The starting design is a 75-residue minibinder that lies across the β-sheet and adjoining loops of small ribosomal subunit protein bS6 from Candidatus Pelagibacterales.

Target sequence: MNFYEHTIIAKQDLSQNDLKAVEEKYASVINDNAGKVLKVEKWGILNFARKIKKYNKGFYIHYKFEGTNDTINNIKKNTKVDGSILRFLIIKYKKLDLNKEYFNKNEKK

Starting design: GLPEVISATLFQVKDNLFFLLETDKGYFLSINLETQKVRPSKAKSKEEAIEEVRKIVENGQEDLFQDPNFSKYIQ

Modelled complex:
Amino acid sequence: MNFYEHTIIAKQDLSQNDLKAVEEKYASVINDNAGKVLKVEKWGILNFARKIKKYNKGFYIHYKFEGTNDTINNIKKNTKVDGSILRFLIIKYKKLDLNKEYFNKNEKK
Amino acid sequence: GLPEVISATLFQVKDNLFFLLETDKGYFLSINLETQKVRPSKAKSKEEAIEEVRKIVENGQEDLFQDPNFSKYIQ
């Protein structure tokens, strides 16, 4: 088991129901493929500095999880065919800080 | 081997959102979350590393960010 953070950027034109489905899908991909979601943060809709596929904003969802290479491979497999996802980023960590929340007004500064 | 990430700090310059990653090799990596391009930094502190990125963005020098040597950590 290794520690990871996963950040996704979803299309701005998703409904709130579609966005919730995206959040739940990627939590299930982790939990069902030798992983365990430890924390989910929804950063909301944020402007892009440059357009991505004609979108000027996107919804950011952030996960802290533990998992294996199989977990990572399944995230990638699902993301590559998922038209709702503009970007994704997975970072491997020595240890997760579950008390840390990235997106609040004080951390932006 | 490849560096391991100890911690991350989220910061924003204009509308560019970045992670600053502290590595176990004594240097930082800054990652633009939109482009996923990276830049290593020899700065001695998080604050100095963030200020380097701020100046790069404010001066329009984003070509200093490149594809990562650490691409297996950045997907």

Binder Leu10, Leu17, Phe19 and Leu33 gather around target Trp43, while binder Val5, Phe19 and Leu21 cover target Ile91. At one edge, Val5 pairs its backbone with target Lys94; at another, binder Glu34 rests against target Phe48 and hydrogen-bonds to the Ala49 backbone. All structures and effects described here are computed predictions, not measurements.

Following V5I, predicted binding is essentially unaltered. The longer side chain keeps its contact with target Tyr93 and the backbone bond to Lys94 persists, but contact with Ile91 is lost as binder Ile6 settles against target Lys94. The starting design remains the current lead.

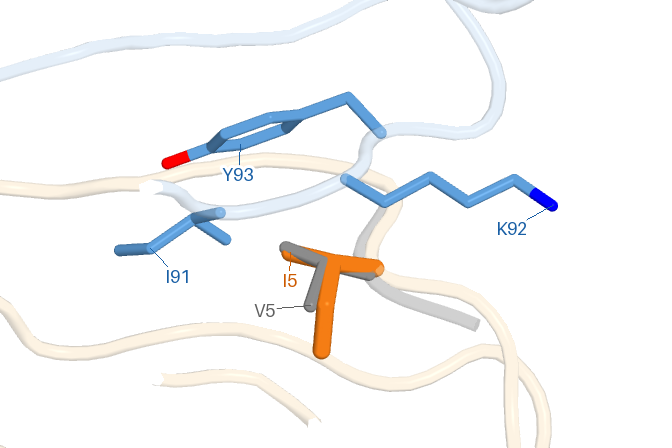
V5I, with the old side chain in gray, the new one in orange, and target Ile91, Lys92 and Tyr93 in blue. Throughout, dashed lines are the polar contacts of just the one model drawn; the description keeps to bonds found in a majority of the models.

With D15G+N16Q+E34D, the binder is predicted to bind far more loosely. Gly15 gives up contact with target Ala49, which binder Gln16 takes over. The shorter Asp34 retains the hydrogen bonds but no longer nestles against target Ala49. Reduced reach or a more flexible glycine loop may contribute, although these modest changes hardly explain so large a loss.

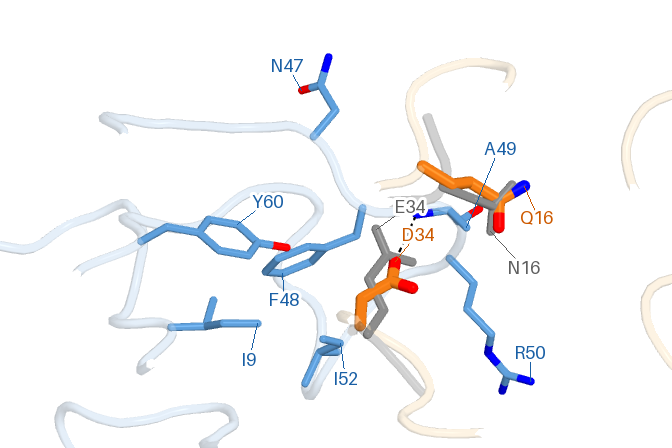
E34D and N16Q beside target Asn47, Phe48, Ala49 and Arg50.

Through E34F alone, modelled affinity falls. The ring lies against target Phe48, Arg50 and Ile52, but the hydrogen bonds to Ala49 and Arg87 disappear. A new backbone bond from binder Asp15 to target Ala49 does not make up the difference, suggesting that added hydrophobic contact cannot replace polar anchoring at this loop position.

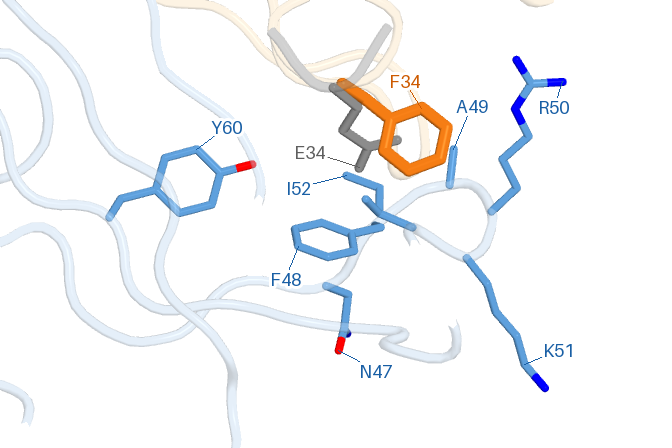
E34F with target Phe48, Ala49, Arg50 and Ile52.

Following E4Y+F19T+E34I, predicted binding is greatly reduced, and the mutant cannot be placed reliably on the target. In the current lead, Glu4 meets target Lys94, binder Phe19 spans target Trp43, Ile91 and Tyr102, and binder Glu34 holds the target loop. Removing both a central ring and a polar anchor is a plausible cause.

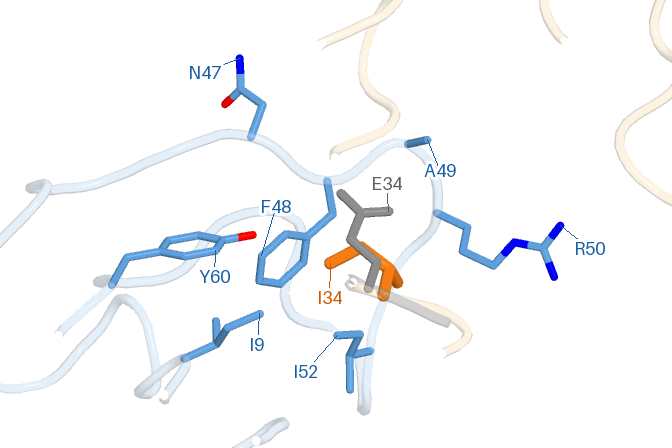
E34I with target Phe48, Ala49 and Tyr60.

With V5I+A8S+Y73F, the binder is expected to bind more tightly. Ser8, in its first strand, keeps alanine's backbone bond to target Lys100 and adds hydrogen bonds to Tyr93 and Tyr102, natural partners for a small hydroxyl group. Binder Phe73 pairs its backbone with target Lys92, which tyrosine only grazed, and binder Ile31 gains contact with target Leu89. Since V5I alone is neutral, the gain probably involves the other mutations. All three pass into the current lead.

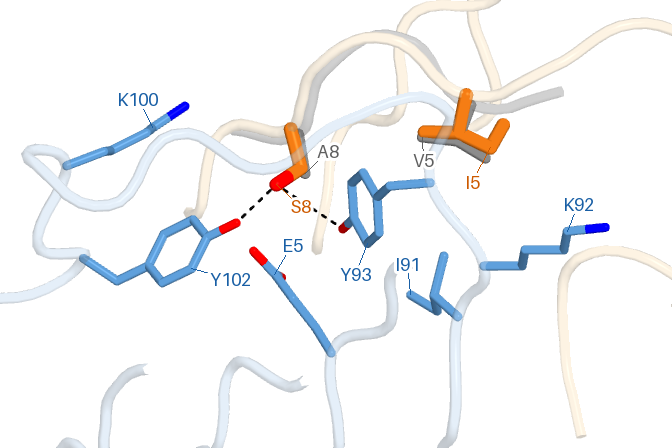
A8S and V5I with target Ile91, Tyr93, Lys100 and Tyr102.

When the binder is modified through E34N+Q36A+F73L, its computed affinity falls. Asn34, like aspartate, preserves the hydrogen bonds but loses packing against target Ala49. Binder Ala36 cannot bond to the target Phe88 backbone as glutamine does, and binder Leu73 loses the pairing with target Lys92. This mutant does not separate these effects.

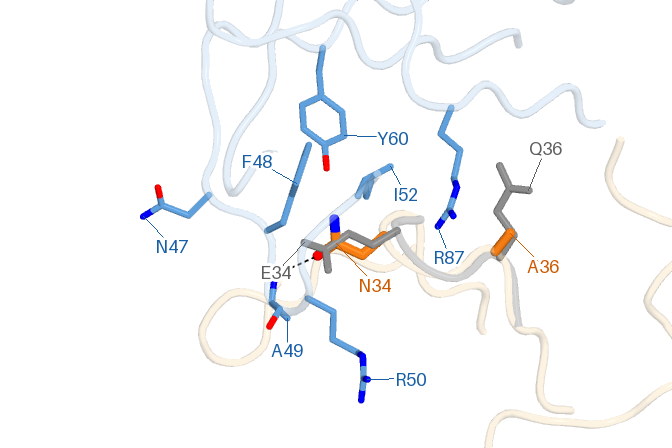
E34N and Q36A with target Phe48, Ala49 and Arg87.

Following S7W+D15W+I74W, modelled binding is sharply reduced. Trp7 remains peripheral, Trp15 meets target Ala49 as aspartate does, and binder Trp74 extends from target Leu89 to Ile90 and Ile91. Meanwhile, binder Phe19 loses target Trp43 and binder Ile6 loses target Lys94, so the added bulk may displace better contacts.

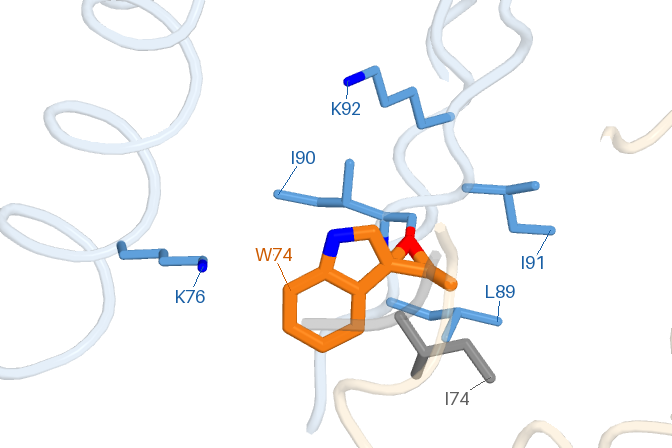
I74W with target Leu89, Ile90 and Ile91.

With F19I, the binder is predicted to bind far more loosely, and no dependable arrangement of the complex emerges. In the current lead, Phe19 projects from the second strand to bridge target Trp43, Ile91 and Tyr102. Isoleucine is also hydrophobic, but shorter and branched, so this patch appears to need the reach and flat face of the ring.

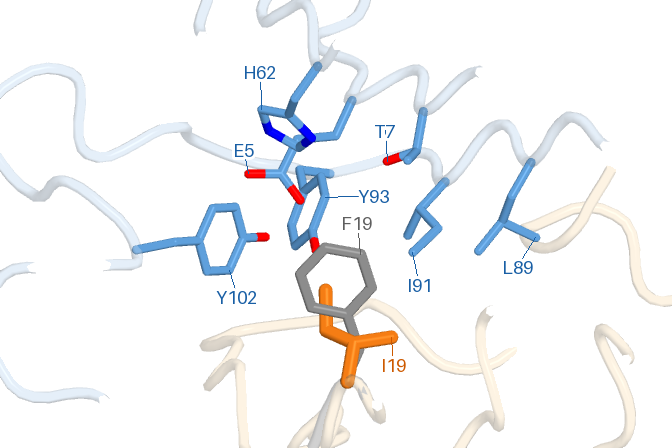
F19I with target His62, Leu89, Ile91, Tyr93 and Tyr102.

Through I5F+I31V+E34R, expected affinity falls steeply. Phe5 reaches target Ile91, but the smaller binder Val31 largely withdraws from target Leu89. Binder Arg34 trades the bond to the target Ala49 backbone for one to that of Arg50, bringing two positive side chains close together. Repulsion is a likely contributor.

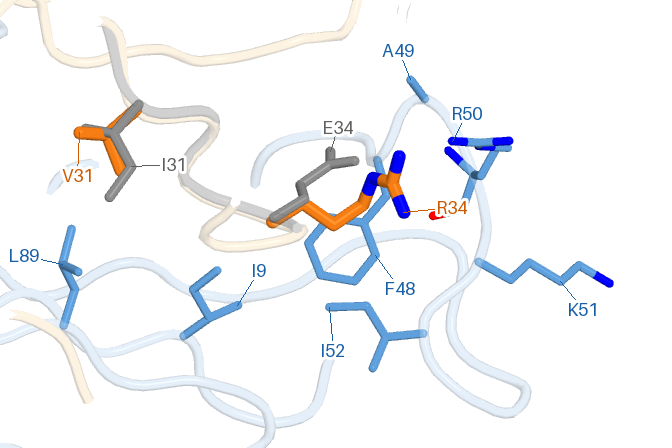
E34R and I31V with target Phe48, Arg50, Ile52 and Leu89.

Following Q36A, computed binding is about the same. This position in the binder's fourth strand loses its hydrogen bond to the target Phe88 backbone and only brushes Leu89. New contacts elsewhere, including binder Ile31 against target Ile91, may compensate. The earlier loss with E34N+Q36A+F73L therefore probably involves the other two mutations. The current lead keeps Gln36.

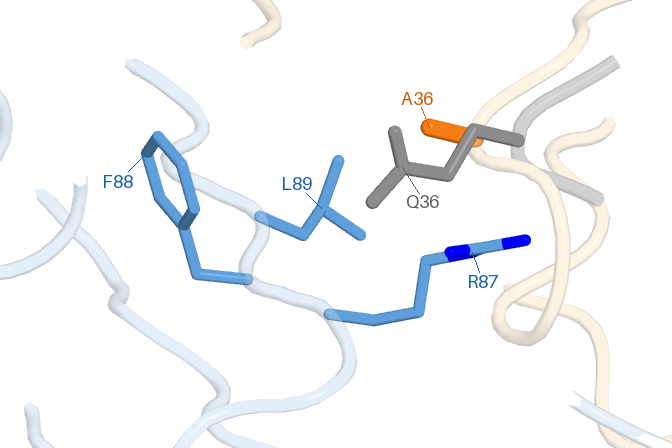
Q36A with target Arg87, Phe88 and Leu89.

With I6Y+L10Y+Q36W, the binder is expected to bind much more loosely, and its position on the target becomes uncertain. Three strand residues grow larger: Ile6 beside target Lys94, Gln36 beside target Phe88, and Leu10 among target Trp43, Tyr102 and Phe103. Crowding of that aromatic cluster is one possibility, but there are no reliable new contacts to confirm it.

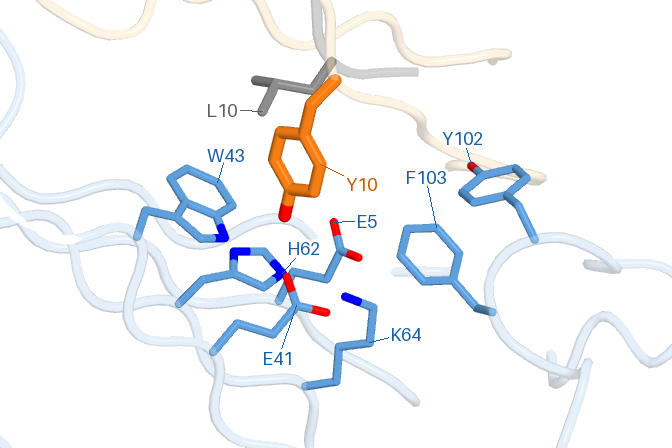
L10Y with target Trp43, His62, Tyr102 and Phe103.

When the binder is modified through D67K, its predicted affinity rises. Neither aspartate nor lysine touches the target consistently from this loop, so the contacts do not explain the gain. The charge reversal might act through longer-range electrostatics or the binder's own conformation. Lys67 joins the current lead.

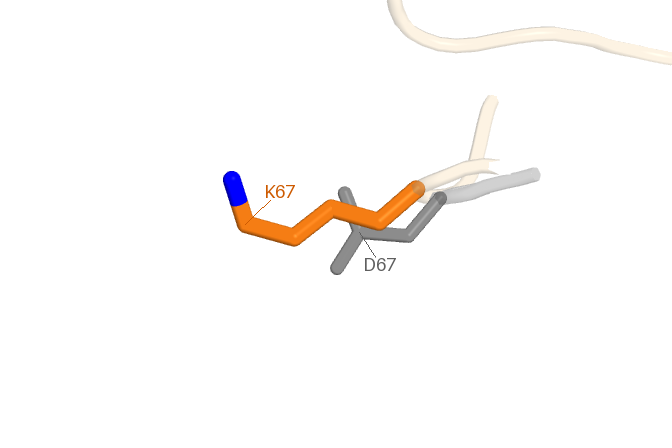
D67K, with no target residue close enough to be drawn.

Following L17F+E34Q+Q66K, modelled binding is enhanced. Gln34 keeps the bonds to target Ala49 and Arg87 and adds others to the Asn47 backbone and Tyr60. It has glutamate's length, but its amide can donate hydrogen bonds as well as accept them, which may suit this loop. In the binder's second strand, Phe17 exchanges leucine's contacts with target Trp43 and Tyr60 for Leu46 and Phe103. Binder position 66 makes no lasting contact before or after. The credit cannot be apportioned, and all three mutations enter the current lead.

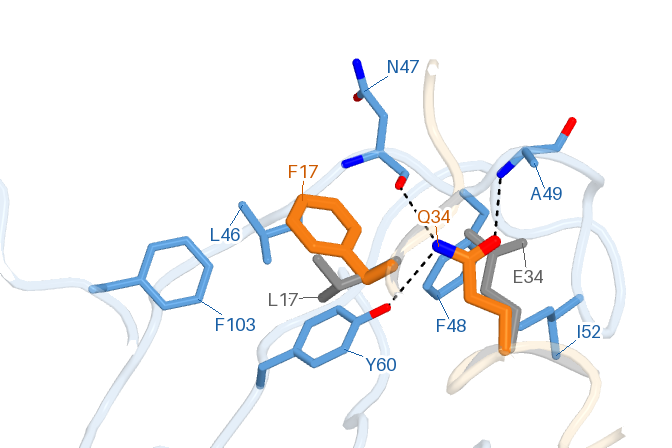
E34Q and L17F with target Leu46, Asn47, Ala49, Tyr60 and Phe103.

With L2E+F19L+Q34E, the binder is predicted to hold the target far more loosely. Position 2 stays clear of the interface. Where Phe19 fits against target Trp43, His62, Ile91 and Tyr102, leucine only skims the surface. Binder Glu34 forfeits the bonds to target Asn47 and Tyr60, although it gains one to the Arg50 backbone. Given the result of F19I, losing the ring probably matters considerably.

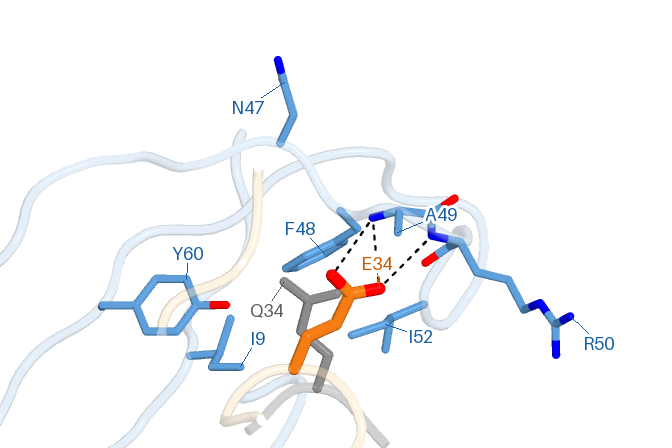
Q34E with target Asn47, Ala49, Arg50 and Tyr60.

Through I6Y+S7W+F73M, computed affinity falls. Tyr6 gives up isoleucine's contact with target Lys94, and binder Trp7, like serine, hardly engages the target. Binder Met73 loses the backbone pairing with target Lys92, as leucine did. The larger first-strand residues seem to offer little in return for a loosened hold along this edge.

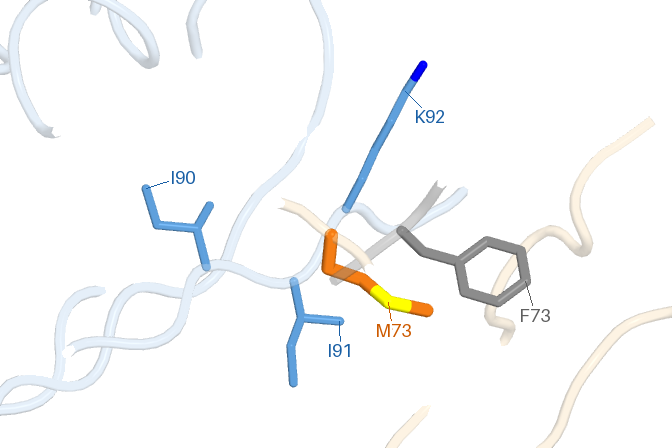
F73M with target Ile90, Ile91 and Lys92.

Following D15N, expected binding is essentially unchanged. Asn15 lies against target Asn47 and Ala49 as aspartate does and adds a backbone bond to Ala49, while binder Gln34 loses its bond to target Asn47. These changes may cancel, and the negative charge appears dispensable. The current lead keeps Asp15.

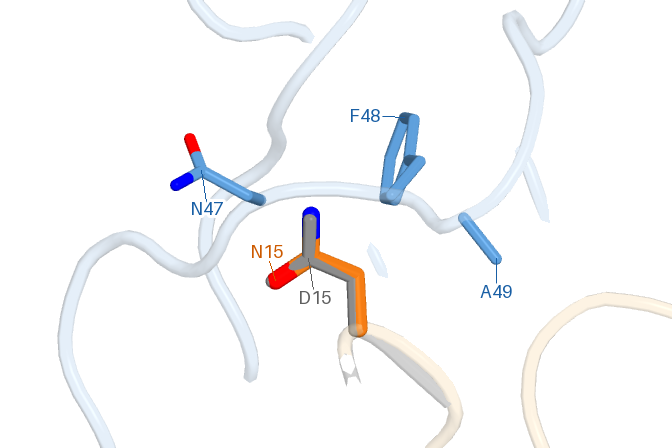
D15N with target Asn47, Phe48 and Ala49.

With L2E+Q34E+Q36N, the binder is modelled to bind more loosely. Glu2 again makes no regular contact, and Glu34 again lacks the bonds to target Asn47 and Tyr60. Binder Asn36 still bonds to the target Phe88 backbone but shifts its packing from Arg87 to Leu89. The loss fits a preference for glutamine at position 34, and its smaller size than with L2E+F19L+Q34E fits the importance of Phe19.

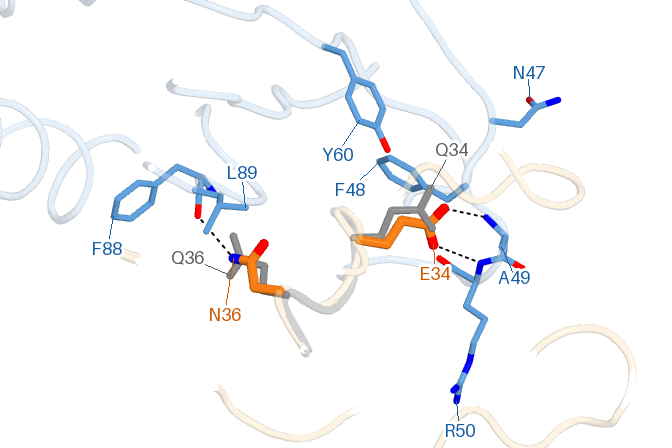
Q34E and Q36N with target Asn47, Ala49, Tyr60, Phe88 and Leu89.

When the current lead is modified through Q36A, its predicted affinity holds steady. Alanine gives up the contacts with target Arg87 and Phe88. The backbone pairing with target Lys92 passes from binder Phe73 to binder Lys72, binder Gln75 leaves target Lys76, and binder Leu21 meets target Tyr93. The interface again seems able to absorb this truncation, which is not carried forward.

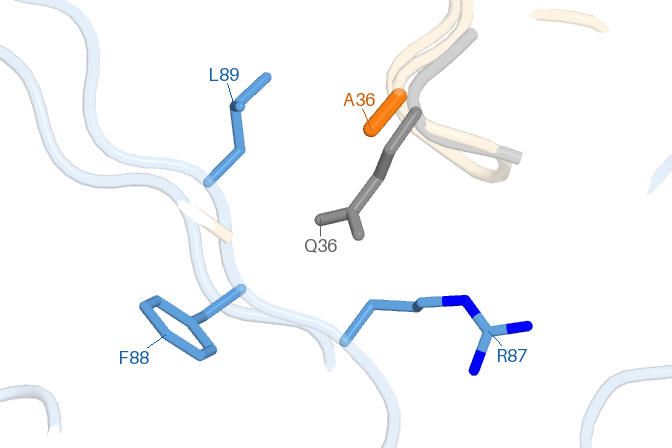
Q36A beside target Arg87, Phe88 and Leu89.

The best design overall carries V5I+A8S+L17F+E34Q+Q66K+D67K+Y73F. It is predicted to bind far better than the starting design, and its interface is modelled with confidence.

Final design: GLPEIISSTLFQVKDNFFFLLETDKGYFLSINLQTQKVRPSKAKSKEEAIEEVRKIVENGQEDLFKKPNFSKFIQ

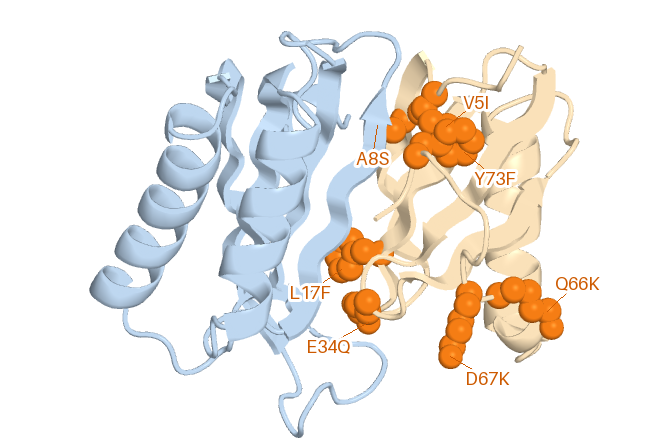
The whole final complex, with the target in pale blue, the binder in pale orange, and side chains that differ from the start as orange spheres.

The predictions favor a hydrophobic binder face over target Trp43, Ile91, Tyr102 and Phe103, centered on binder Phe19 and supported by Leu10, Phe17, Leu21, Ile31 and Leu33. Hydrogen bonds surround this core. The best design uses a small hydroxyl side chain at binder position 8 for target Tyr93 and Tyr102, and a long neutral amide at binder position 34 for target Asn47, Ala49 and Tyr60. Binder Ile5 and Phe73 pair their backbones with target Lys94 and Lys92, respectively. These choices at the rim are favored as parts of combinations, whereas lysine at binder position 67 helps on its own, without a steady contact. Binder position 36 tolerates alanine, and position 15 asparagine.

The predictions argue against smaller side chains at binder position 19 and against phenylalanine at 34. Less directly, because the evidence comes from combined mutations, they also disfavor shortened or positively charged residues at 34, leucine or methionine at 73, and bulky aromatics at positions 6, 7 and 10 of the first strand.